# Substitutions in a nanobody against a bacterial DUF2442 protein

The target is a bacterial DUF2442 domain-containing protein.

Target sequence: MYPSVTKVEPRKNHQLYIEFDNNECGILDVKPYLNFGVFSKLRDEAVFSNVRVSFDTIEWSNGVDLDPHFVYEKCIKCAES

Starting nanobody, numbered sequentially along the chain: EVQLVESGGGLVQPGGSLRLSCAASGFTDDYYGMSWVRQAPGKGLEWIGRIYYRGYTKYNPSLKSLVTISRDNSKNTLYLQMNSLRAEDTATYYCARDLGSDYEFADIWGQGTTVTVSS

A model of the two together, with the target as the first chain:
Amino acid sequence: MYPSVTKVEPRKNHQLYIEFDNNECGILDVKPYLNFGVFSKLRDEAVFSNVRVSFDTIEWSNGVDLDPHFVYEKCIKCAES
Amino acid sequence: EVQLVESGGGLVQPGGSLRLSCAASGFTDDYYGMSWVRQAPGKGLEWIGRIYYRGYTKYNPSLKSLVTISRDNSKNTLYLQMNSLRAEDTATYYCARDLGSDYEFADIWGQGTTVTVSS
Repeated sequence: MYPSVTKVEPRKNHQLYIEFDNNECGILDVKPYLNFGVFSKLRDEAVFSNVRVSFDTIEWSNGVDLDPHFVYEKCIKCAES
Repeated sequence: EVQLVESGGGLVQPGGSLRLSCAASGFTDDYYGMSWVRQAPGKGLEWIGRIYYRGYTKYNPSLKSLVTISRDNSKNTLYLQMNSLRAEDTATYYCARDLGSDYEFADIWGQGTTVTVSS
């Protein structure tokens, strides 16, 4: 079962910093998905930056979201040094 | 092999109700959300709605009052309840495993089940 997203912060180069309710965090690179249908609107940095936590995942203000299981699986998890 | 198979389509009179099913097979530990999408004859695809693994739903605003999506995770089955059907609801109805809010992002599709609404 995937953890829920608790925080999202937009970053440069179409990346998102994400925190999960299992105390993990990670970076999700959205660039590979920008050619799929409505996700192409996220190429606009203003649209991309207008993102929020919705239920247990992320959602942009234009109504686009990502599946929460997909977000967790594709996040590159933070490493502690 | 991983498959989605829709069922429950057929002929129904205007004003009637119909419940479509989508059976998933070959899935193990799959926590992805699922969508219903339809295609009327000669038309493009129309997204109906999505249900997430934890049970919350999102609907196309134009269809929200006419449809209810549910799922039974113990049976790997997705349902679409349609009420007050009209001739314009005649379409092939597909279920899909999608990875977000766009059916173009879906990686697994069923073959579809046809609903005809006619007197």

Every structure and binding outcome here is a prediction from a modeled interface, and none has been measured.

Trial 1. R54→I, set against the starting sequence, is predicted to bind far worse. In the binder's CDR2, arginine forms a salt bridge with target D56, lies against Y2, and hydrogen-bonds to S4 and the Y2 backbone. An isoleucine side chain can supply none of those polar links, which may be why the variant has no reliably modeled binding position. R54 stays.

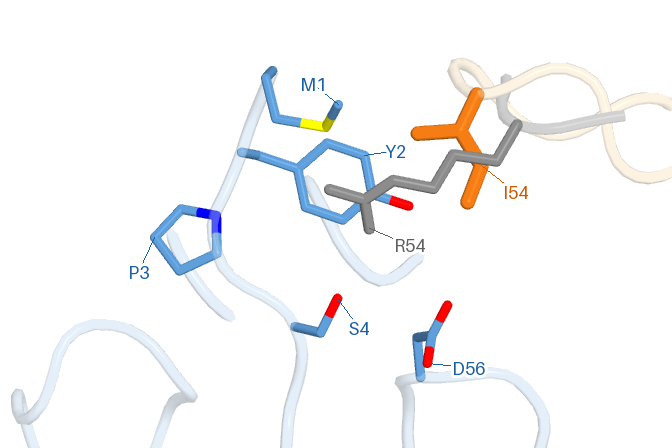
R54→I near target Y2, S4 and D56, with the old side chain in gray, the new one in orange and target residues in blue. Each close-up shows one of several predicted models, with close polar atoms joined by dashes; the text follows the consensus of the predictions, so the two can differ.

Trial 2. Y52→L + D98→S is worth a look, because it improves predicted binding. In CDR2, leucine gives up tyrosine's hydrogen bond to target D65 and nestles against F55 as well as P68. Binder R50 switches its salt bridge from target D67 to D65, while binder Y56 loses its hydrogen bond to target D56. Position 98 in CDR3 only grazes target D67 before and after. Neither substitution can be credited alone, and both enter the parent sequence, the best design so far.

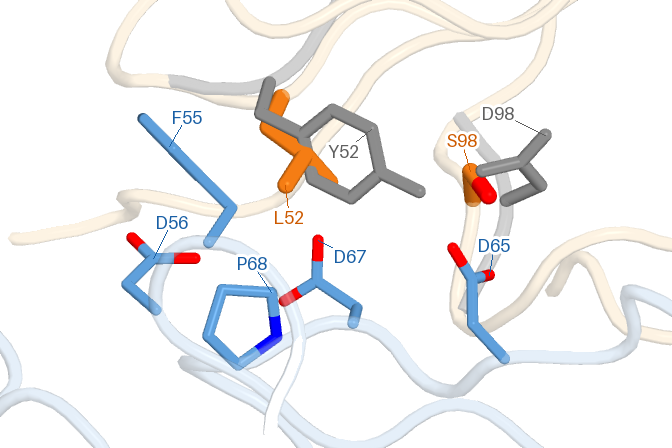
Y52→L + D98→S with target F55, D56, D65, D67 and P68.

Trial 3. The modeled interaction of the G33→H variant is far weaker than that of the parent sequence. This CDR1 glycine hydrogen-bonds through its backbone to target D67. With histidine, the complex cannot be placed with confidence, perhaps because so close an approach leaves little room for a ring. Glycine is kept.

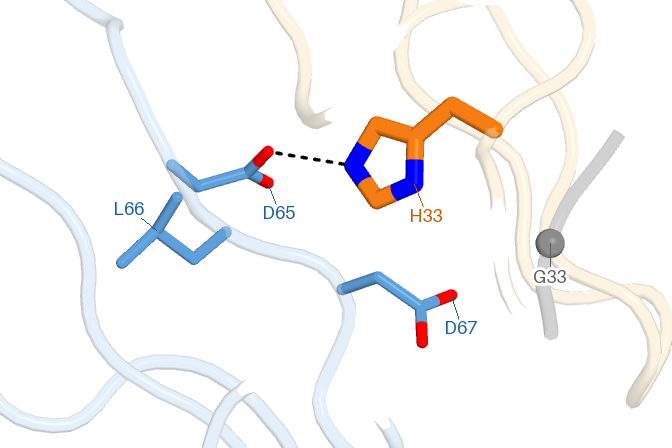
G33→H beside target D65, L66 and D67.

Trial 4. The D30→Y variant shows better predicted binding. The CDR1 aspartate only brushes target H69, and tyrosine makes no lasting contact at all. Nearby, binder D29 gains a hydrogen bond to H69 as the backbone of binder Y31 loses its own. The loop may settle differently, but the contacts do not clearly explain the gain. Y30 joins the parent sequence.

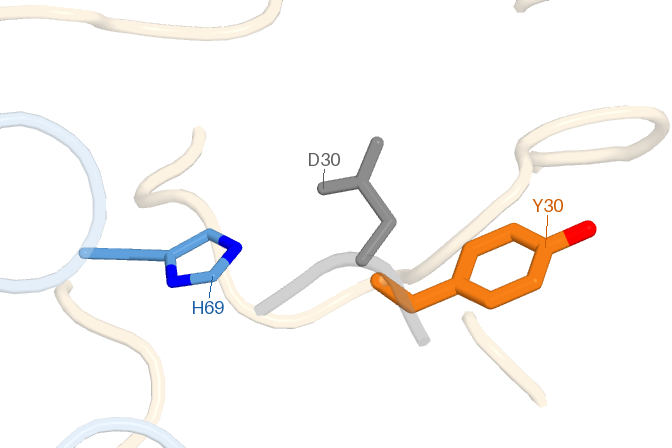
D30→Y with target H69.

Trial 5. The predicted consequence of G33→L + S101→I is greatly weakened binding. Leucine keeps the backbone bond to target D67 and now presses against that residue. In CDR3, isoleucine holds the main-chain pairing with target D65 but lacks serine's hydroxyl for further hydrogen bonds. Binder D29, Y32 and L52 also lose contacts. Crowding and lost polar bonding are both plausible causes, and neither substitution is kept.

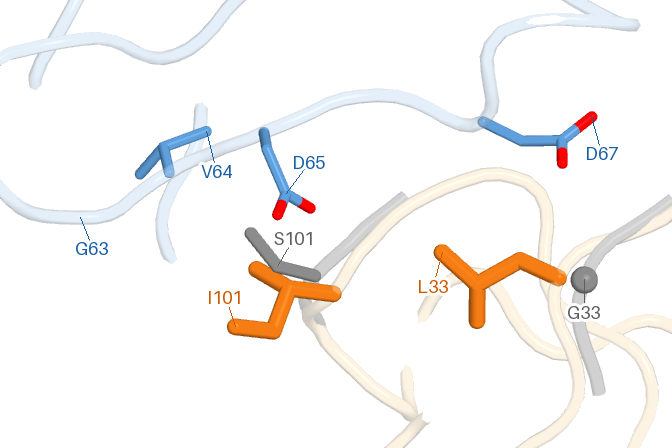
G33→L + S101→I with target G63, V64, D65 and D67.

Trial 6. For the Y56→R variant, binding is expected to stay about the same. Arginine rests against target F55, as this CDR2 tyrosine does, and adds a hydrogen bond to target S54. The new bond brings no evident benefit, possibly because it only replaces bonds to water. The parent sequence keeps Y56.

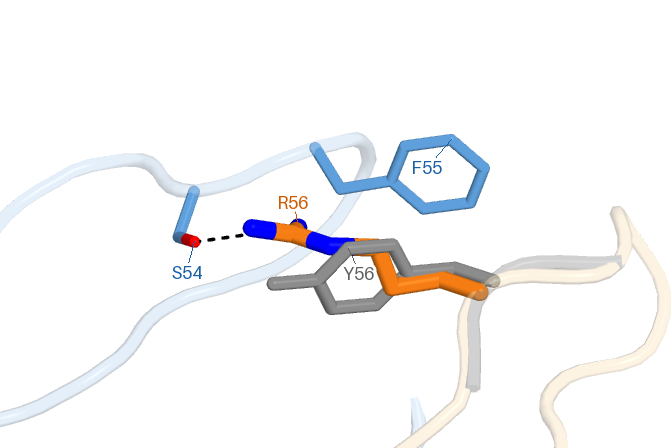
Y56→R beside target S54 and F55.

Trial 7. Y56→G, compared with the parent sequence, is predicted to be roughly equivalent. Removing the ring leaves only a faint contact with target F55, while binder S101 picks up a hydrogen bond to the backbone of target G63. The ring's packing therefore seems dispensable, but with no gain the substitution is set aside.

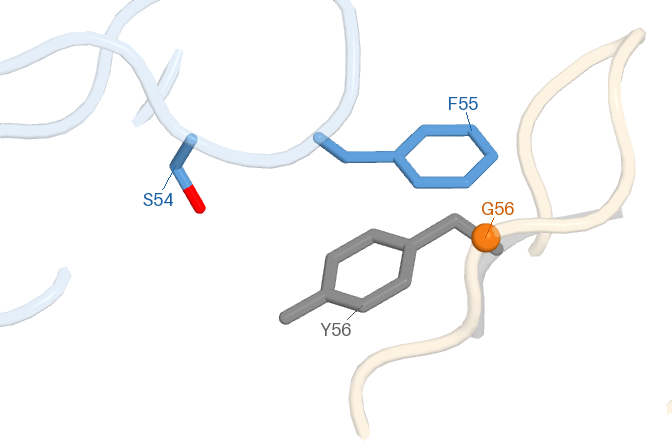
Y56→G beside target S54 and F55.

Trial 8. Y56→W + L99→F is worth a look, because it enlarges both side chains with little effect on predicted binding. Tryptophan still lies on target F55, although binder L52 loses its contact there. In CDR3, phenylalanine preserves leucine's main-chain hydrogen bond with target D67 and its packing against F70. The extra bulk reaches no new partners, and the parent sequence stands.

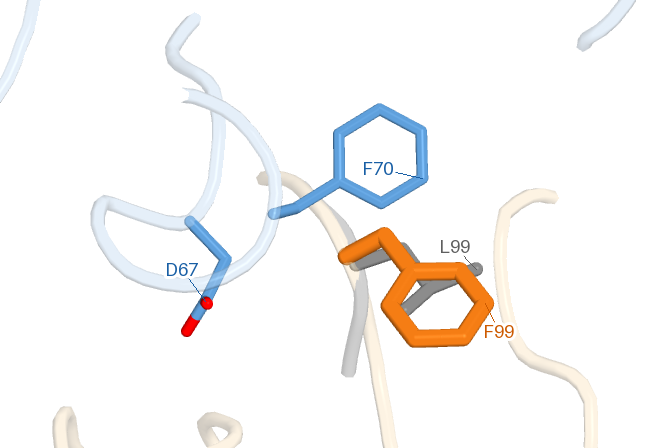
L99→F with target D67 and F70.

Trial 9. The modeled interaction of the S101→N variant roughly keeps the strength of the parent sequence. Asparagine retains the main-chain pairing with target D65, hydrogen-bonds to the backbones of G63 and D65, and leans on V64. Another small polar side chain can apparently do serine's job, though no better, so S101 remains.

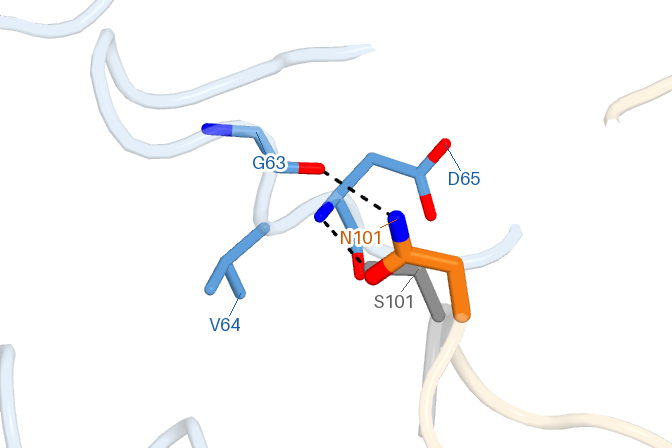
S101→N with target G63, V64 and D65.

Trial 10. The G33→N + R54→V variant shows far poorer predicted binding, and no dependable arrangement of the complex emerges. Asparagine adds bulk where the binder's backbone meets target D67, and valine cannot reproduce arginine's salt bridge with target D56. Trials 1 and 3 suggest that either change could be damaging, so their shares are unknown. Both are dropped.

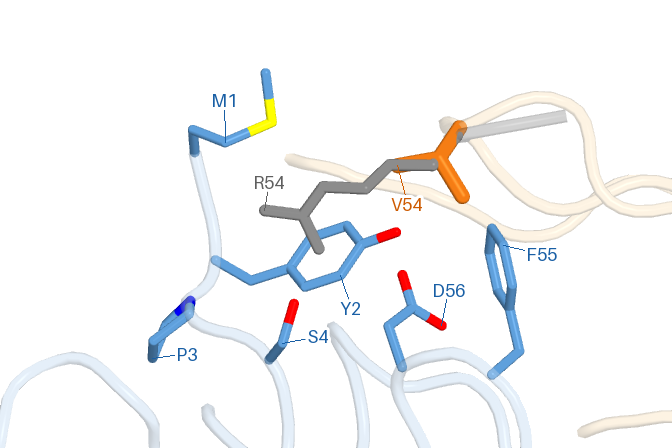
R54→V, with the variant laid onto the earlier design's pose, near target Y2, S4, F55 and D56.

Trial 11. The predicted consequence of Y31→D + L52→Y is weakened binding. In CDR1, aspartate loses tyrosine's contact with target M1 but hydrogen-bonds to H69, which binder D29 stops doing. Tyrosine at 52 regains its bond to target D65 and leaves F55. The new polar bonds may not repay the lost packing, though the effects of the two substitutions cannot be separated. Y31 and L52 stay.

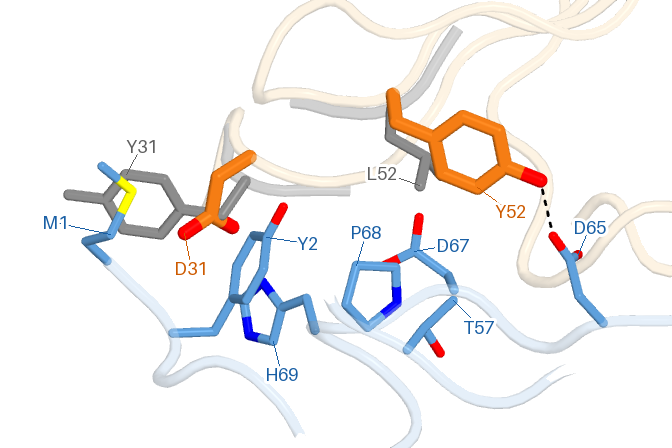
Y31→D + L52→Y with target M1, Y2, D65, P68 and H69.

Trial 12. For the Y32→K variant, predicted binding is essentially unchanged. Lysine keeps this CDR1 position against target H69 and F70, adding a hydrogen bond to H69 and a salt bridge with E73. Meanwhile, binder D29 loses its bond to H69 and sits close to the like charge of E73. These gains and costs may cancel, and Y32 is retained.

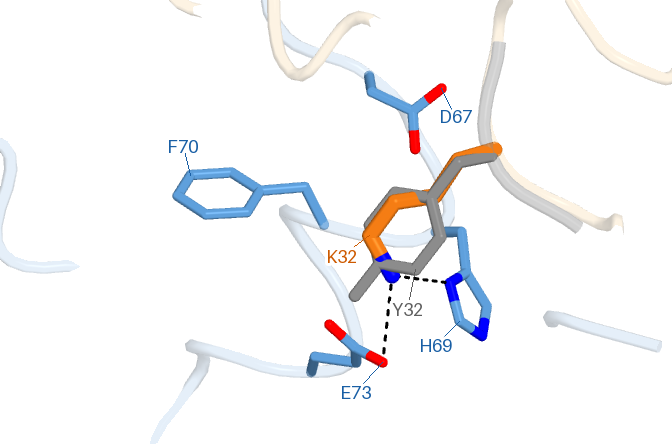
Y32→K with target D67, H69, F70 and E73.

Trial 13. K58→G, set against the parent sequence, is predicted to bind worse. The CDR2 lysine forms salt bridges with target E59 and D65 and hydrogen-bonds to the G63 backbone. Glycine holds none of these, and binder S101 also loses a hydrogen bond to D65. This acidic patch appears to reward a long, positively charged side chain, so K58 stays.

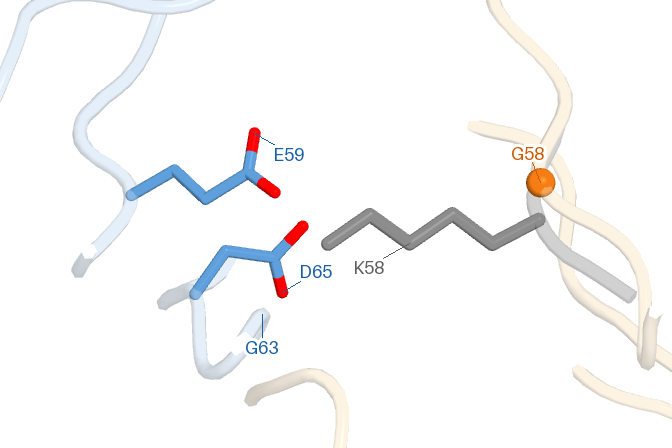
K58→G with target E59, G63 and D65.

Trial 14. G100→E is worth a look, because it impairs predicted binding at a position that makes little contact. This CDR3 glycine only skims target F39 and the stretch from D65 to D67. Glutamate reaches F39, but neighboring binder S101 loses its main-chain pairing and other hydrogen bonds with D65. Added bulk may displace the loop, and a negative charge near target aspartates could add to the cost. G100 is kept.

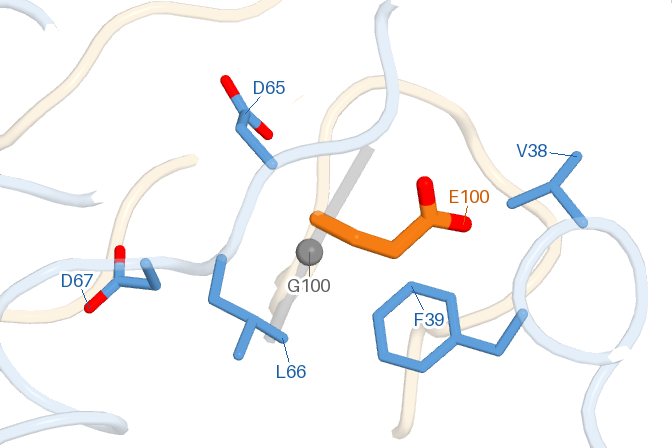
G100→E with target V38, F39, D65, L66 and D67.

Trial 15. The modeled interaction of the A106→M variant gains strength over the parent sequence. Neither residue at this CDR3 position keeps in touch with the target. Elsewhere, binder S101 gains packing against target V64 and binder E104 against target F36, while S101 loses a backbone bond to target D65 and binder D102 leaves target F39. Methionine may help shape the loop, though the contacts offer no direct explanation. M106 is carried forward.

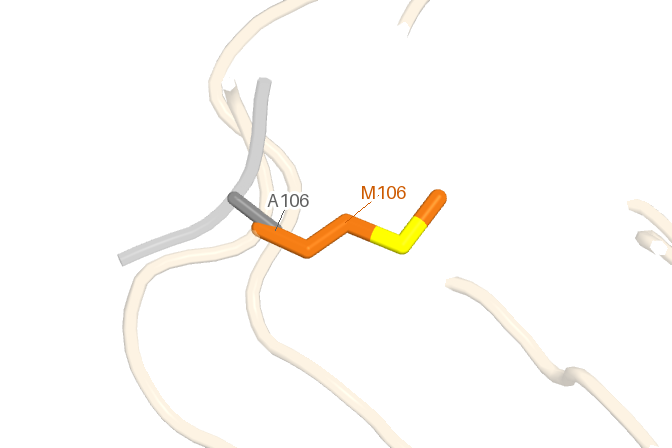
A106→M, with no target residue near enough to be drawn.

Trial 16. The G100→K variant shows far poorer predicted binding. Glycine lies lightly along target D65, L66 and D67, whereas lysine yields no trustworthy model of the complex. A positive charge might seem suited to those aspartates, but side chains of both charges have now fared badly here. That points to limited space or a need for glycine's backbone flexibility, and the parent sequence is unchanged.

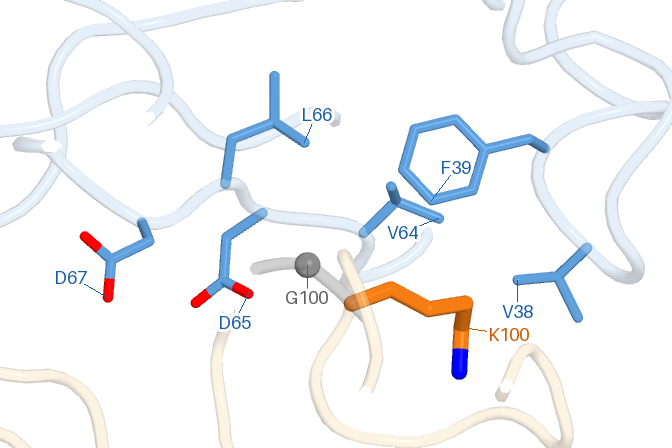
G100→K with target F39, V64, D65, L66 and D67.

Trial 17. The predicted consequence of L52→P is much weaker binding. Leucine's packing against target P68 disappears, leaving proline with only a glancing contact to D65. Binder R50 regains its salt bridge with target D67, but binder Y31, Y32 and Y53 lose their packing against target H69, F70 and M1, respectively. Such scattered losses suggest that proline's rigid backbone distorts CDR2 and shifts the fit. L52 stays.

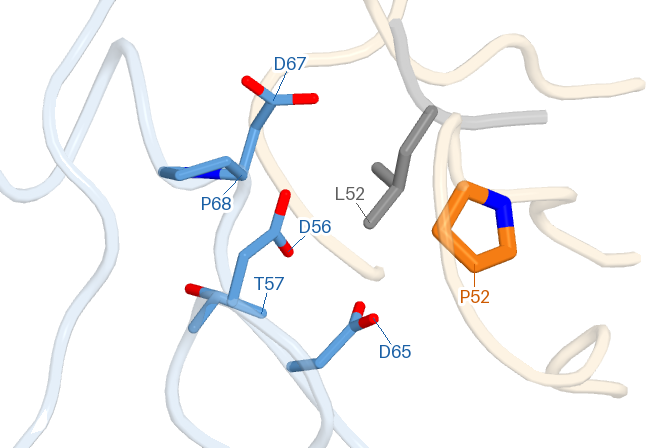
L52→P with target D56, T57, D65, D67 and P68.

Trial 18. For the R54→S variant, binding is expected to deteriorate sharply. Serine touches target F55 but gives up the salt bridge with D56 and the contacts with Y2 and S4. Since a small polar residue fares badly here, as hydrophobic isoleucine does, the position probably depends on arginine's reach, charge and hydrogen bonding. R54 is retained.

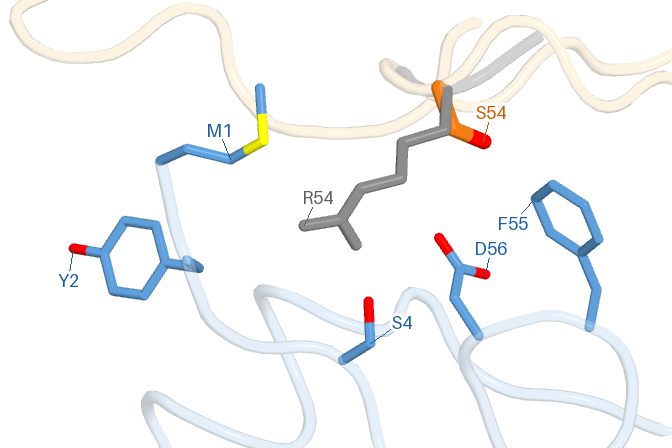
R54→S with target M1, Y2, S4, F55 and D56.

The best design overall comes from trial 15. It carries D30→Y + Y52→L + D98→S + A106→M and is predicted to bind far better than the starting nanobody.

Final sequence: EVQLVESGGGLVQPGGSLRLSCAASGFTDYYYGMSWVRQAPGKGLEWIGRILYRGYTKYNPSLKSLVTISRDNSKNTLYLQMNSLRAEDTATYYCARSLGSDYEFMDIWGQGTTVTVSS

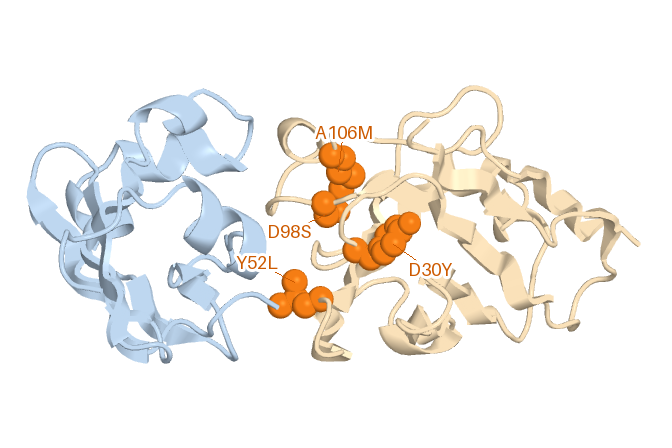
The whole final complex, with the target in pale blue, the binder in pale orange and the side chains that differ from the start as orange spheres.

Against this target, the predictions favor long, positively charged side chains in CDR2 facing the acidic surface. Binder R54 pairs with target D56, and binder K58 with target E59 and D65; replacing either weakens predicted binding, most severely at 54. Binder R50 also pairs with D65, though it is never varied. Where the binder's backbone runs close to target D65 through D67, the models prefer glycine at 33 and 100 and accept a small polar residue, serine or asparagine, at 101.

Hydrophobic and aromatic packing completes the modeled interface. Binder L52 meets target P68, binder L99 meets target F70, and binder Y31 covers target M1, Y2 and H69. Binder F105, also untested, sits among target Y33, F36, F39, L66 and F70. Binder positions 32, 56 and 99 tolerate the alternatives tried without gaining from them, whereas tyrosine at 30 and methionine at 106 are favored despite having no lasting contact with the target.

The predictions argue against adding side chains at binder positions 33 or 100, putting proline at 52, or stripping the charge from 54 or 58. They favor keeping the charged anchors and close backbone contacts intact, and looking for gains in the loop residues around them.